# An 82-residue minibinder against an N-acetyltransferase domain-containing protein from Balneolaceae

The target is the N-acetyltransferase domain-containing protein from Balneolaceae, possibly one domain of it.

Target sequence: MKLFDLKTGDWIEAEISLASNKDIDQIKFSKEFLFDWSQEKSNSVFKILERSSGNILGLISVTDFAKELRIHINLLEVSKPNTGRNKRIEGIAGRLISFVVKESFKKGYNGFVSLRPKTALVKHYKTKYGFKELGKVMVIDGIDALQLIRKFDKQ

Starting binder, the first template: MELTEEEMDKLEKANKEEVETLKKIKKEKTLDEAKDKLKEKAGKLKEHKGLPGSILRYDLMGNFKNFEEFKKFVDEVIEKNQ

Modelled complex:
Amino acid sequence: MKLFDLKTGDWIEAEISLASNKDIDQIKFSKEFLFDWSQEKSNSVFKILERSSGNILGLISVTDFAKELRIHINLLEVSKPNTGRNKRIEGIAGRLISFVVKESFKKGYNGFVSLRPKTALVKHYKTKYGFKELGKVMVIDGIDALQLIRKFDKQ
Amino acid sequence: MELTEEEMDKLEKANKEEVETLKKIKKEKTLDEAKDKLKEKAGKLKEHKGLPGSILRYDLMGNFKNFEEFKKFVDEVIEKNQ
Repeated sequence: MKLFDLKTGDWIEAEISLASNKDIDQIKFSKEFLFDWSQEKSNSVFKILERSSGNILGLISVTDFAKELRIHINLLEVSKPNTGRNKRIEGIAGRLISFVVKESFKKGYNGFVSLRPKTALVKHYKTKYGFKELGKVMVIDGIDALQLIRKFDKQ
Repeated sequence: MELTEEEMDKLEKANKEEVETLKKIKKEKTLDEAKDKLKEKAGKLKEHKGLPGSILRYDLMGNFKNFEEFKKFVDEVIEKNQ
């Protein structure tokens, strides 16, 4: 897939794949990620990387709750150079979330995805991604999940 | 999974038709009766694409604690699909 480079004005080639334990160990010593991803090794961790450099642009950890027909996002992090006011690559989080929603459709869960945001981020997930509040978690599925894919998978 | 514009339009129309069903389900006397009506509409839950299935999947996470929370959530679903 393609992501937009805000510094060059060009598109870059990116890909999403399962993160290996080696990937997780290497990012443990990286200054580009704040969270301790070693705790996520027991979960399914996906990386999005820039093909030209091999740099990991972001990570997402998920759990498949098959008995509840849903995928839960445990952790999502964009690398430091791609966050904030001077971010280089746009759309990393949206692509990772879209990937998880697509995995939910593939499993027959109708795009059902959940996450537990910090209180400060509830409005962000609601307005940007279309998640709905349900108790202490937020959820998406169905046509709202398809609209999320459409919004963030435009390339 | 990428759907065509026509497939998206078809799903949107189907969801709008299901809004009326959800409005009727809100009028059930109890949460259990409302859930039973949703189960009748959804049938087999895996692969189900309609709004009754959506609400039942949300319930599998364990929690509409009472009928008022259920109705509040159903109102949000109705509003997004009108």

Structures and outcomes alike are computed, not measured: each change in binding reflects how a structure prediction model rates that variant's interface.

## p.Ser54Pro

Ser54 sits on the binder's helix 3 and hydrogen-bonds to target Asp141. The substitution puts proline there. The p.Ser54Pro mutant is predicted to bind the target far less avidly than the template, which stays as it is. The model finds no reliable placement for Pro54, so its contacts cannot be read. Proline has no hydroxyl to offer Asp141, which probably contributes.

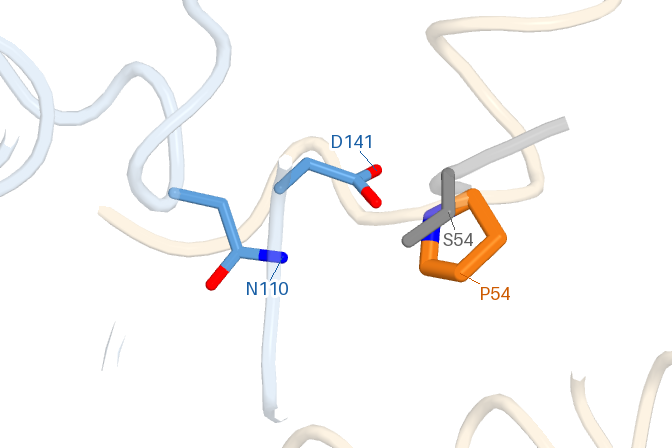
Close-up of p.Ser54Pro near target Asn110 and Asp141, with the old side chain gray, the new one orange and the target's residues blue. Here and below, any dashes link polar atoms that lie close in one sampled model; the text counts only contacts that most of the models share.

## p.Tyr58Leu

Also on helix 3, Tyr58 packs against target Phe112, Lys132, Leu134, Val139 and Asp141, and hydrogen-bonds to Lys132 and Asp141. Here p.Tyr58Leu is examined. Binding to the target is predicted to be diminished by it, and the template is kept. Leu58 has no dependable modelled position. Leucine is hydrophobic but has neither ring nor hydroxyl, so it likely cannot replace both halves of tyrosine's role.

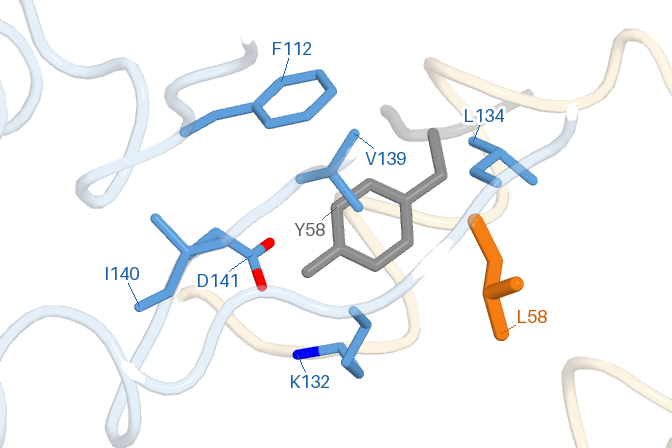
Close-up of p.Tyr58Leu, laid onto the earlier design's pose, with target Phe112, Lys132, Leu134, Val139, Ile140 and Asp141.

## p.Asn15Tyr

Asn15, on helix 1 of the binder, only grazes target Ile143. The substitution brings in a tyrosine. Against the template, the p.Asn15Tyr variant is predicted to win on affinity by a wide margin, and it becomes the new template. Tyr15 now packs against Ile143. A large aromatic side chain probably covers this hydrophobic residue better than a small polar amide does.

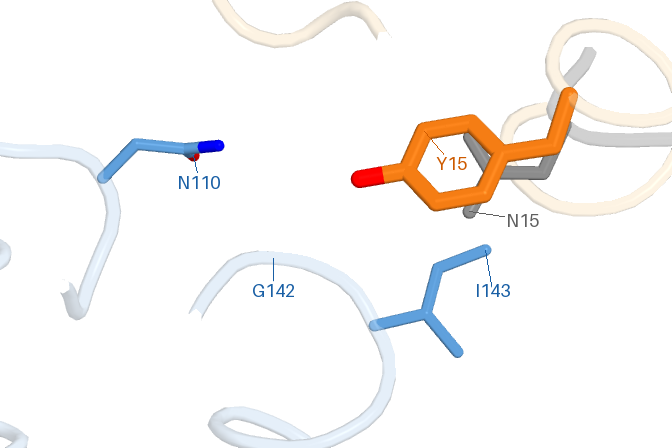
Close-up of p.Asn15Tyr with target Asn110, Gly142 and Ile143.

## p.Lys80Arg

Lys80, on helix 4, packs against target Asp144 and forms a salt bridge with it. Arginine keeps the positive charge. For the p.Lys80Arg variant, the interface with the target is predicted to bind far worse, so Lys80 stays. Arg80 retains the salt bridge but also packs against target Lys132, a like charge. That repulsion may be part of the cost. Elsewhere, binder Leu3 moves from target Leu146 to Phe105, Leu11 from Ile143 to Leu146, and Glu47 loses its backbone-to-backbone hydrogen bond with Gly108, while Asp9 gains a salt bridge with Arg150.

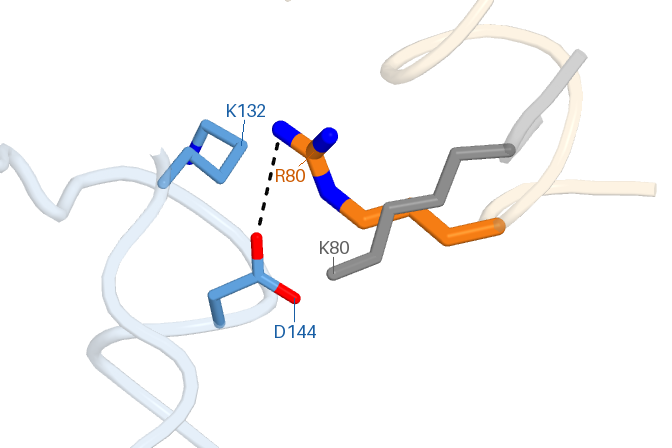
Close-up of p.Lys80Arg with target Lys132 and Asp144.

## p.Tyr58Ile

Tyr58 returns, still packed among target Phe112, Lys132, Leu134, Val139 and Asp141 and hydrogen-bonded to Lys132 and Asp141. This substitution makes it isoleucine. The p.Tyr58Ile mutant is expected to bind the target much less avidly than the template, which is unchanged. No trustworthy position emerges for Ile58. Like leucine, it offers neither an aromatic ring nor a hydroxyl, a likely reason for the loss.

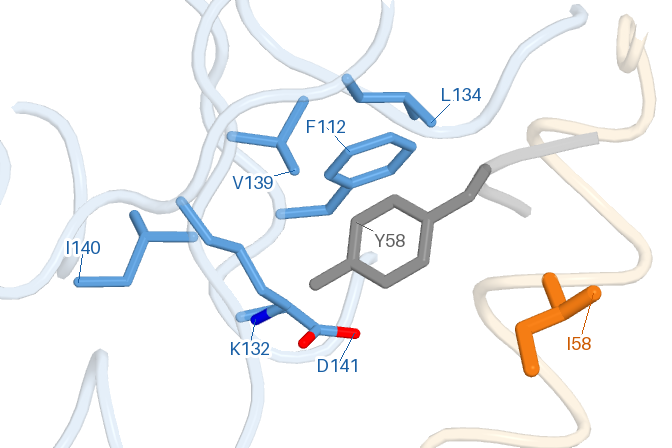
Close-up of p.Tyr58Ile, laid onto the earlier design's pose, with target Phe112, Lys132, Leu134, Val139, Ile140 and Asp141.

## p.Asn63Asp

Asn63 lies in a loop after helix 3 and packs against target Leu134. Aspartate is nearly the same size but negatively charged. Here p.Asn63Asp is examined. Binding to the target is predicted to be strongly diminished by it, and Asn63 remains. The model cannot place Asp63 with confidence. A full charge beside hydrophobic Leu134 is probably unfavorable.

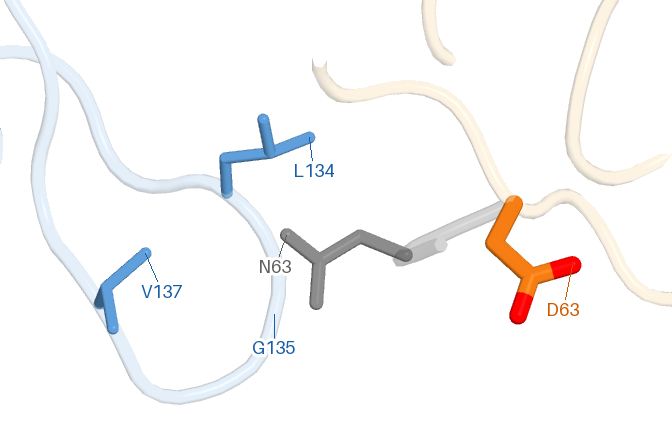
Close-up of p.Asn63Asp, laid onto the earlier design's pose, with target Leu134, Gly135 and Val137.

## p.Leu60Thr

Leu60, on helix 3, packs against target Glu68. Threonine is smaller and more polar. Against the template, the p.Leu60Thr variant is predicted to lose on affinity, and it is not carried forward. Thr60 keeps no lasting contact with the target, perhaps because it is too short. The binder also shifts: Leu3 trades Leu146 for Phe105, Leu11 leaves Ile143 and Leu45 leaves Leu69, while Met8 gains Ile149 and Asp9 a salt bridge with Arg150.

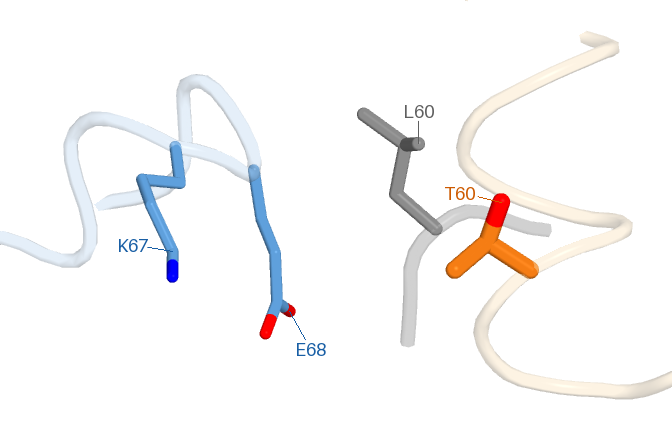
Close-up of p.Leu60Thr with target Lys67 and Glu68.

## p.Met8Phe

On helix 1, Met8 packs against target Leu146 and Arg150. The substitution replaces a flexible side chain with a rigid aromatic one. For the p.Met8Phe variant, the interface with the target is predicted to bind far worse, so Met8 stays. Phe8 has no reliable pose. The stiffer ring may fit poorly here, though the contacts cannot confirm it.

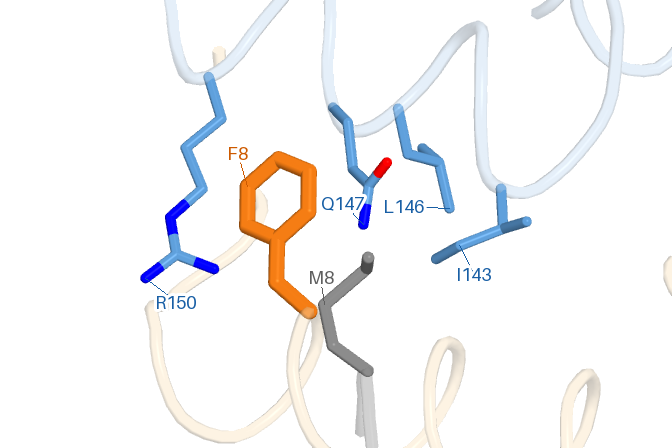
Close-up of p.Met8Phe with target Ile143, Leu146, Gln147 and Arg150.

## p.Leu3Met

Leu3, in the loop before helix 1, packs against target Leu146, and its backbone hydrogen-bonds to Arg150. Methionine is another hydrophobic side chain. The p.Leu3Met mutant is predicted to bind the target about as avidly as the template, which keeps Leu3. Met3 packs instead against Lys102, Phe105 and Ile149. Leu11 exchanges Ile143 for Phe105, Met8 reaches Ile149 and Asp9 pairs with Arg150, while Leu45 loses Leu69 and Glu47 its hydrogen bond with Gly108. The similar hydrophobic character probably explains the tolerance.

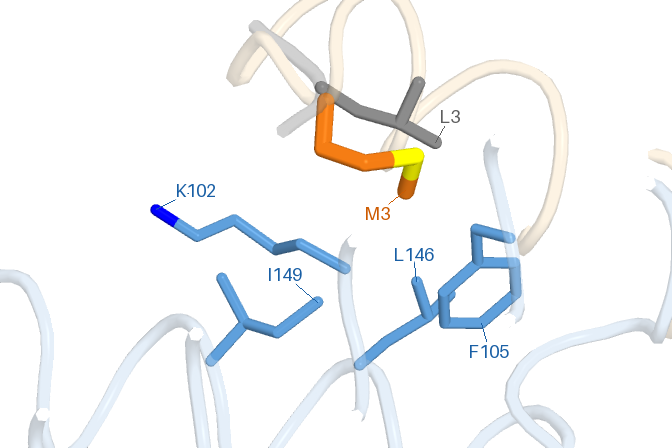
Close-up of p.Leu3Met, with the old binder laid onto the new pose, and target Lys102, Phe105, Leu146 and Ile149.

## p.Lys80Leu

Lys80 again starts out packed against target Asp144 and joined to it by a salt bridge. Leucine removes the charge. Here p.Lys80Leu is examined. Binding to the target is predicted to be greatly diminished by it, and Lys80 is retained. Leu80 packs against Lys132 and cannot form the salt bridge, a likely cost. The rearrangement elsewhere matches that of p.Lys80Arg.

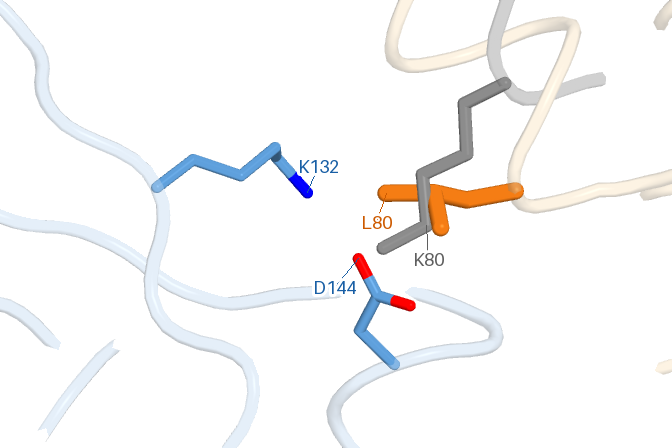
Close-up of p.Lys80Leu with target Lys132 and Asp144.

## p.Met8Glu

Met8, packed against target Leu146 and Arg150, now becomes glutamate. Against the template, the p.Met8Glu variant is predicted to lose on affinity by a wide margin, so methionine remains. Glu8 still packs against Leu146 and gains a salt bridge with Arg150, but binder Glu5 loses its own salt bridge with that arginine. Glu47 also loses its contacts with Gly108, while Arg57 gains a salt bridge with Asp141. A charge against hydrophobic Leu146 is probably a poor exchange for methionine.

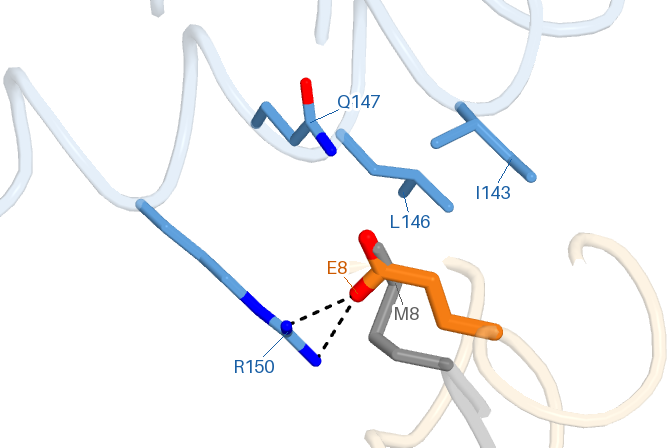
Close-up of p.Met8Glu with target Ile143, Leu146, Gln147 and Arg150.

## p.Met61Gln

Met61, on helix 3, packs against target Arg70, Phe112, Val137 and Val139. Glutamine is similar in length but polar. For the p.Met61Gln variant, the interface with the target is predicted to bind far worse, and the template stands. Gln61 hydrogen-bonds to Glu68 and Arg70 and still packs against Arg70, but it loses Phe112 and both valines. Those hydrophobic contacts probably matter more than the new polar ones.

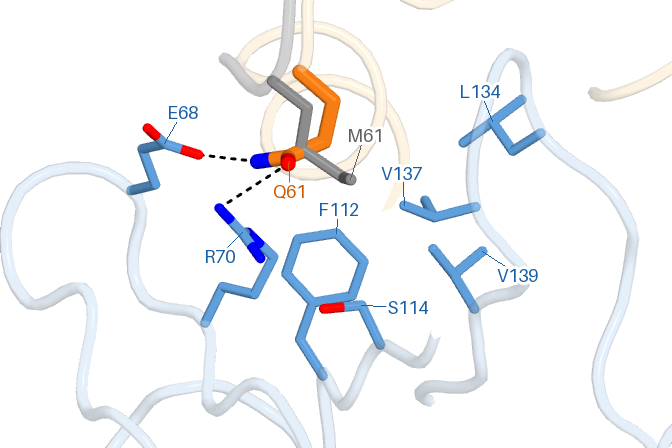
Close-up of p.Met61Gln with target Glu68, Arg70, Phe112, Ser114, Leu134, Val137 and Val139.

## p.Glu5Ala

Glu5, on helix 1, forms a salt bridge with target Arg150. Alanine removes both charge and reach. The p.Glu5Ala mutant is predicted to bind the target far less avidly than the template, which keeps Glu5. Ala5 holds no steady contact, and losing the salt bridge is a plausible cause. Glu47 also loses its contacts with Gly108, and Tyr58 its hydrogen bond to Lys132.

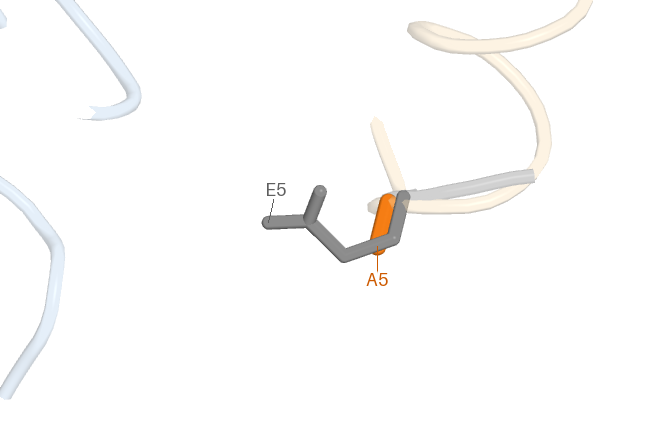
Close-up of p.Glu5Ala, with the old binder laid onto the new pose and no target residue close enough to be drawn.

## p.Tyr58Glu

Tyr58, with its broad packing and its hydrogen bonds to target Lys132 and Asp141, is here replaced by glutamate. Here p.Tyr58Glu is examined. Binding to the target is predicted to be severely diminished by it, and tyrosine stays. Glu58 cannot be placed reliably. It is polar but lacks the aromatic ring, and its negative charge likely sits badly near Asp141.

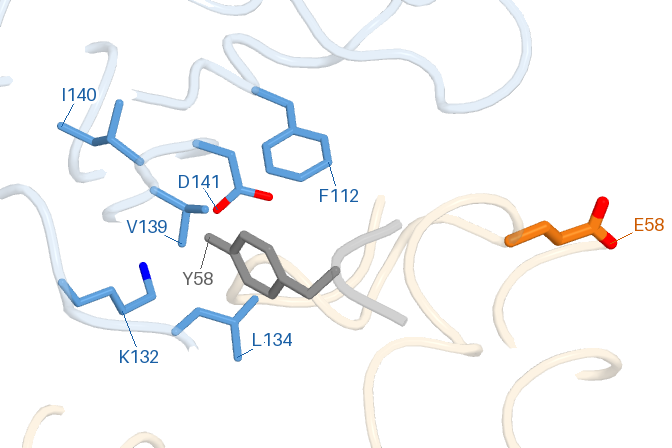
Close-up of p.Tyr58Glu, laid onto the earlier design's pose, with target Phe112, Lys132, Leu134, Val139, Ile140 and Asp141.

## p.Glu5Trp

Glu5 and its salt bridge with target Arg150 give way to a bulky, uncharged tryptophan. Against the template, the p.Glu5Trp variant is predicted to lose on affinity, and it is set aside. Trp5 packs against Arg150, and Asp9 takes up a salt bridge there, yet the pose shifts. Leu3 and Met8 gain Phe105 and Ile149, while contacts with Leu146, Ile143 and Leu69 are lost by Leu3, Leu11 and Leu45. Loss of Glu5's charge is a likely contributor.

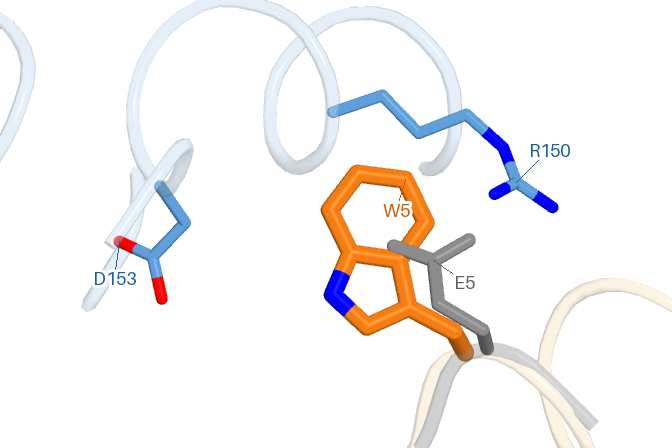
Close-up of p.Glu5Trp, with the old binder laid onto the new pose, and target Arg150 and Asp153.

## p.Glu47Gln

In the loop before helix 3, Glu47 packs against target Gly108 and shares a backbone-to-backbone hydrogen bond with it. Glutamine changes only the side chain's charge, not its size. For the p.Glu47Gln variant, the interface with the target is predicted to bind far worse, so Glu47 remains. Gln47 keeps no stable contact. Since glutamine has the same backbone, the contacts do not explain why. Leu3 and Leu11 both move to Phe105, Asp9 pairs with Arg150, and Leu45 loses Leu69.

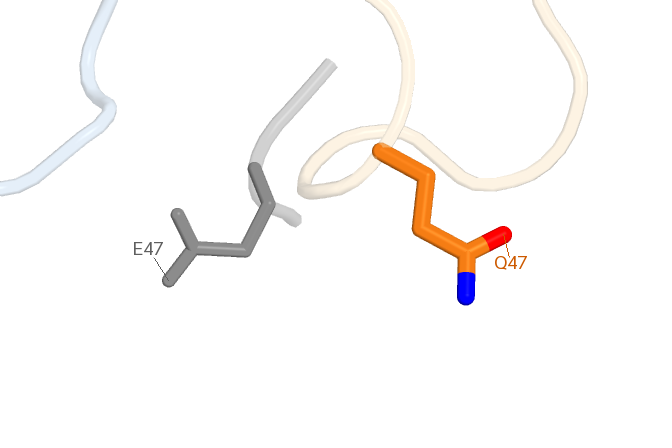
Close-up of p.Glu47Gln, with the old binder laid onto the new pose and no target residue close enough to be drawn.

## p.Leu45Phe

Leu45, in the same loop, packs against target Leu69. Phenylalanine is larger and aromatic. The p.Leu45Phe mutant is expected to bind the target less avidly than the template, which is retained. Phe45 makes only slight contact with Lys67 and Leu69, so the bulkier ring may not fit well. Neighboring Lys46 also loses Leu69, while Leu3 shifts from Leu146 to Lys102 and Phe105, Met8 gains Ile149 and Leu11 loses Ile143.

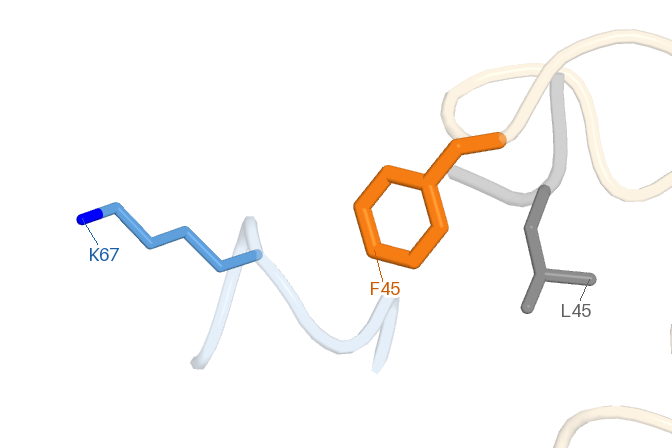
Close-up of p.Leu45Phe, with the old binder laid onto the new pose, and target Lys67.

## p.Lys49Asn

Lys49, further along this loop, hardly contacts target Asn110. Asparagine is shorter and uncharged. Here p.Lys49Asn is examined. Binding to the target is predicted to be enhanced by it, and the variant becomes the new template, with Tyr15 still in place. Asn49's side chain hydrogen-bonds to the backbones of Phe105 and Asn110, and it packs against Gly108 and Asn110. A compact polar amide probably suits this exposed backbone. Leu3 moves from Leu146 to Lys102 and Phe105, Met8 gains Ile149, Leu11 loses Ile143, and Glu47 loses its hydrogen bond with Gly108.

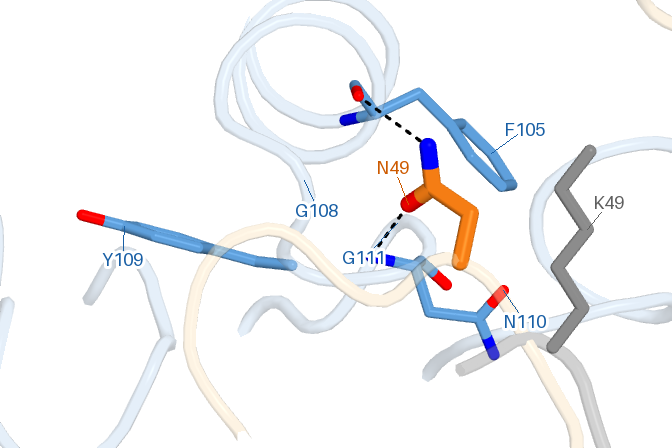
Close-up of p.Lys49Asn with target Phe105, Gly108, Tyr109, Asn110 and Gly111.

## p.Arg57Trp

Arg57, on helix 3, packs against target Leu69, Tyr109 and Phe112, and its side chain hydrogen-bonds to the backbone of Tyr109. Tryptophan is bulky and uncharged. Against the template, the p.Arg57Trp variant is predicted to lose on affinity by a wide margin, and Arg57 stays. Trp57 packs against Glu68 and Phe112 but loses the hydrogen bond to Tyr109. Asn49 also loses its hydrogen bonds to Phe105 and Asn110 and its packing on Gly108, which may account for much of the drop.

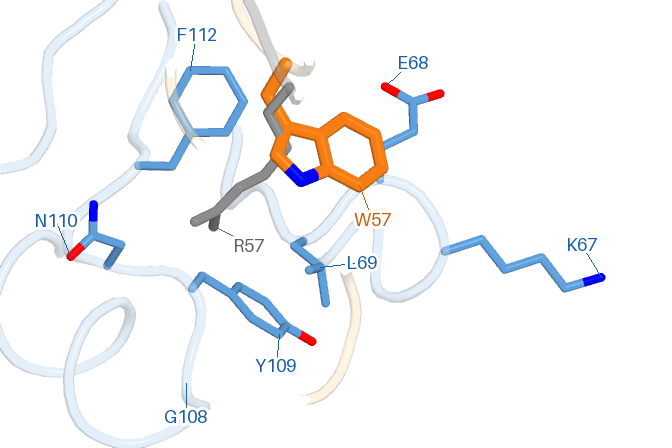
Close-up of p.Arg57Trp with target Lys67, Glu68, Leu69, Gly108, Tyr109, Asn110 and Phe112.

## The best design: p.Asn15Tyr + p.Lys49Asn

The overall best carries these two substitutions and is predicted to bind far better than the starting binder.

Final binder: MELTEEEMDKLEKAYKEEVETLKKIKKEKTLDEAKDKLKEKAGKLKEHNGLPGSILRYDLMGNFKNFEEFKKFVDEVIEKNQ

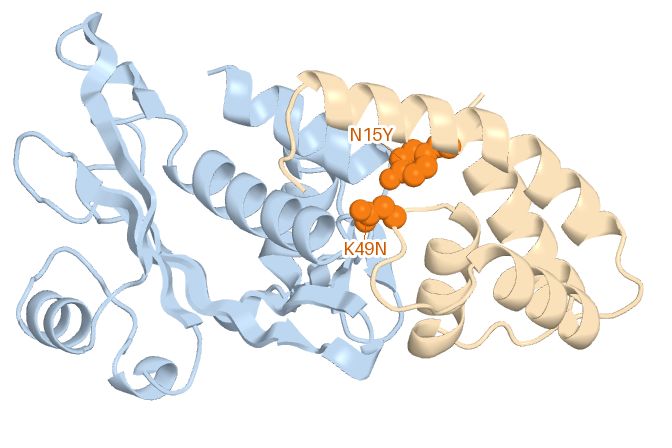
The whole final complex, with the target pale blue, the binder pale orange and the side chains that differ from the start shown as orange spheres.

## What this target wants from a binder

The predictions favor a tyrosine at binder position 58, set among target Phe112, Leu134, Val139 and Asp141. Leucine, isoleucine and glutamate all fare worse, so neither hydrophobicity nor polarity alone seems enough. Nearby, position 61 favors a hydrophobic methionine over glutamine, and position 54 favors serine over proline.

Along helix 1, the predictions favor methionine at position 8, with both phenylalanine and glutamate costly, and tyrosine at position 15, beside Ile143. Position 3 tolerates either leucine or methionine. Charge matters at the edges: glutamate at position 5 faces Arg150, and lysine at position 80 faces Asp144. Arginine keeps that second salt bridge and still loses, so charge is not the whole requirement.

At the target's 105 to 110 stretch, a small polar side chain at position 49 is favored for reaching the backbone, and arginine at position 57 is favored over tryptophan. Leucine does better than threonine at 60 or phenylalanine at 45. Avoid a negative charge at 63, and leave Glu47 alone, although the reason there is unclear. Its hydrogen bond with Gly108 also disappears in the improved p.Lys49Asn variant, so that loss alone does not mark a poor design.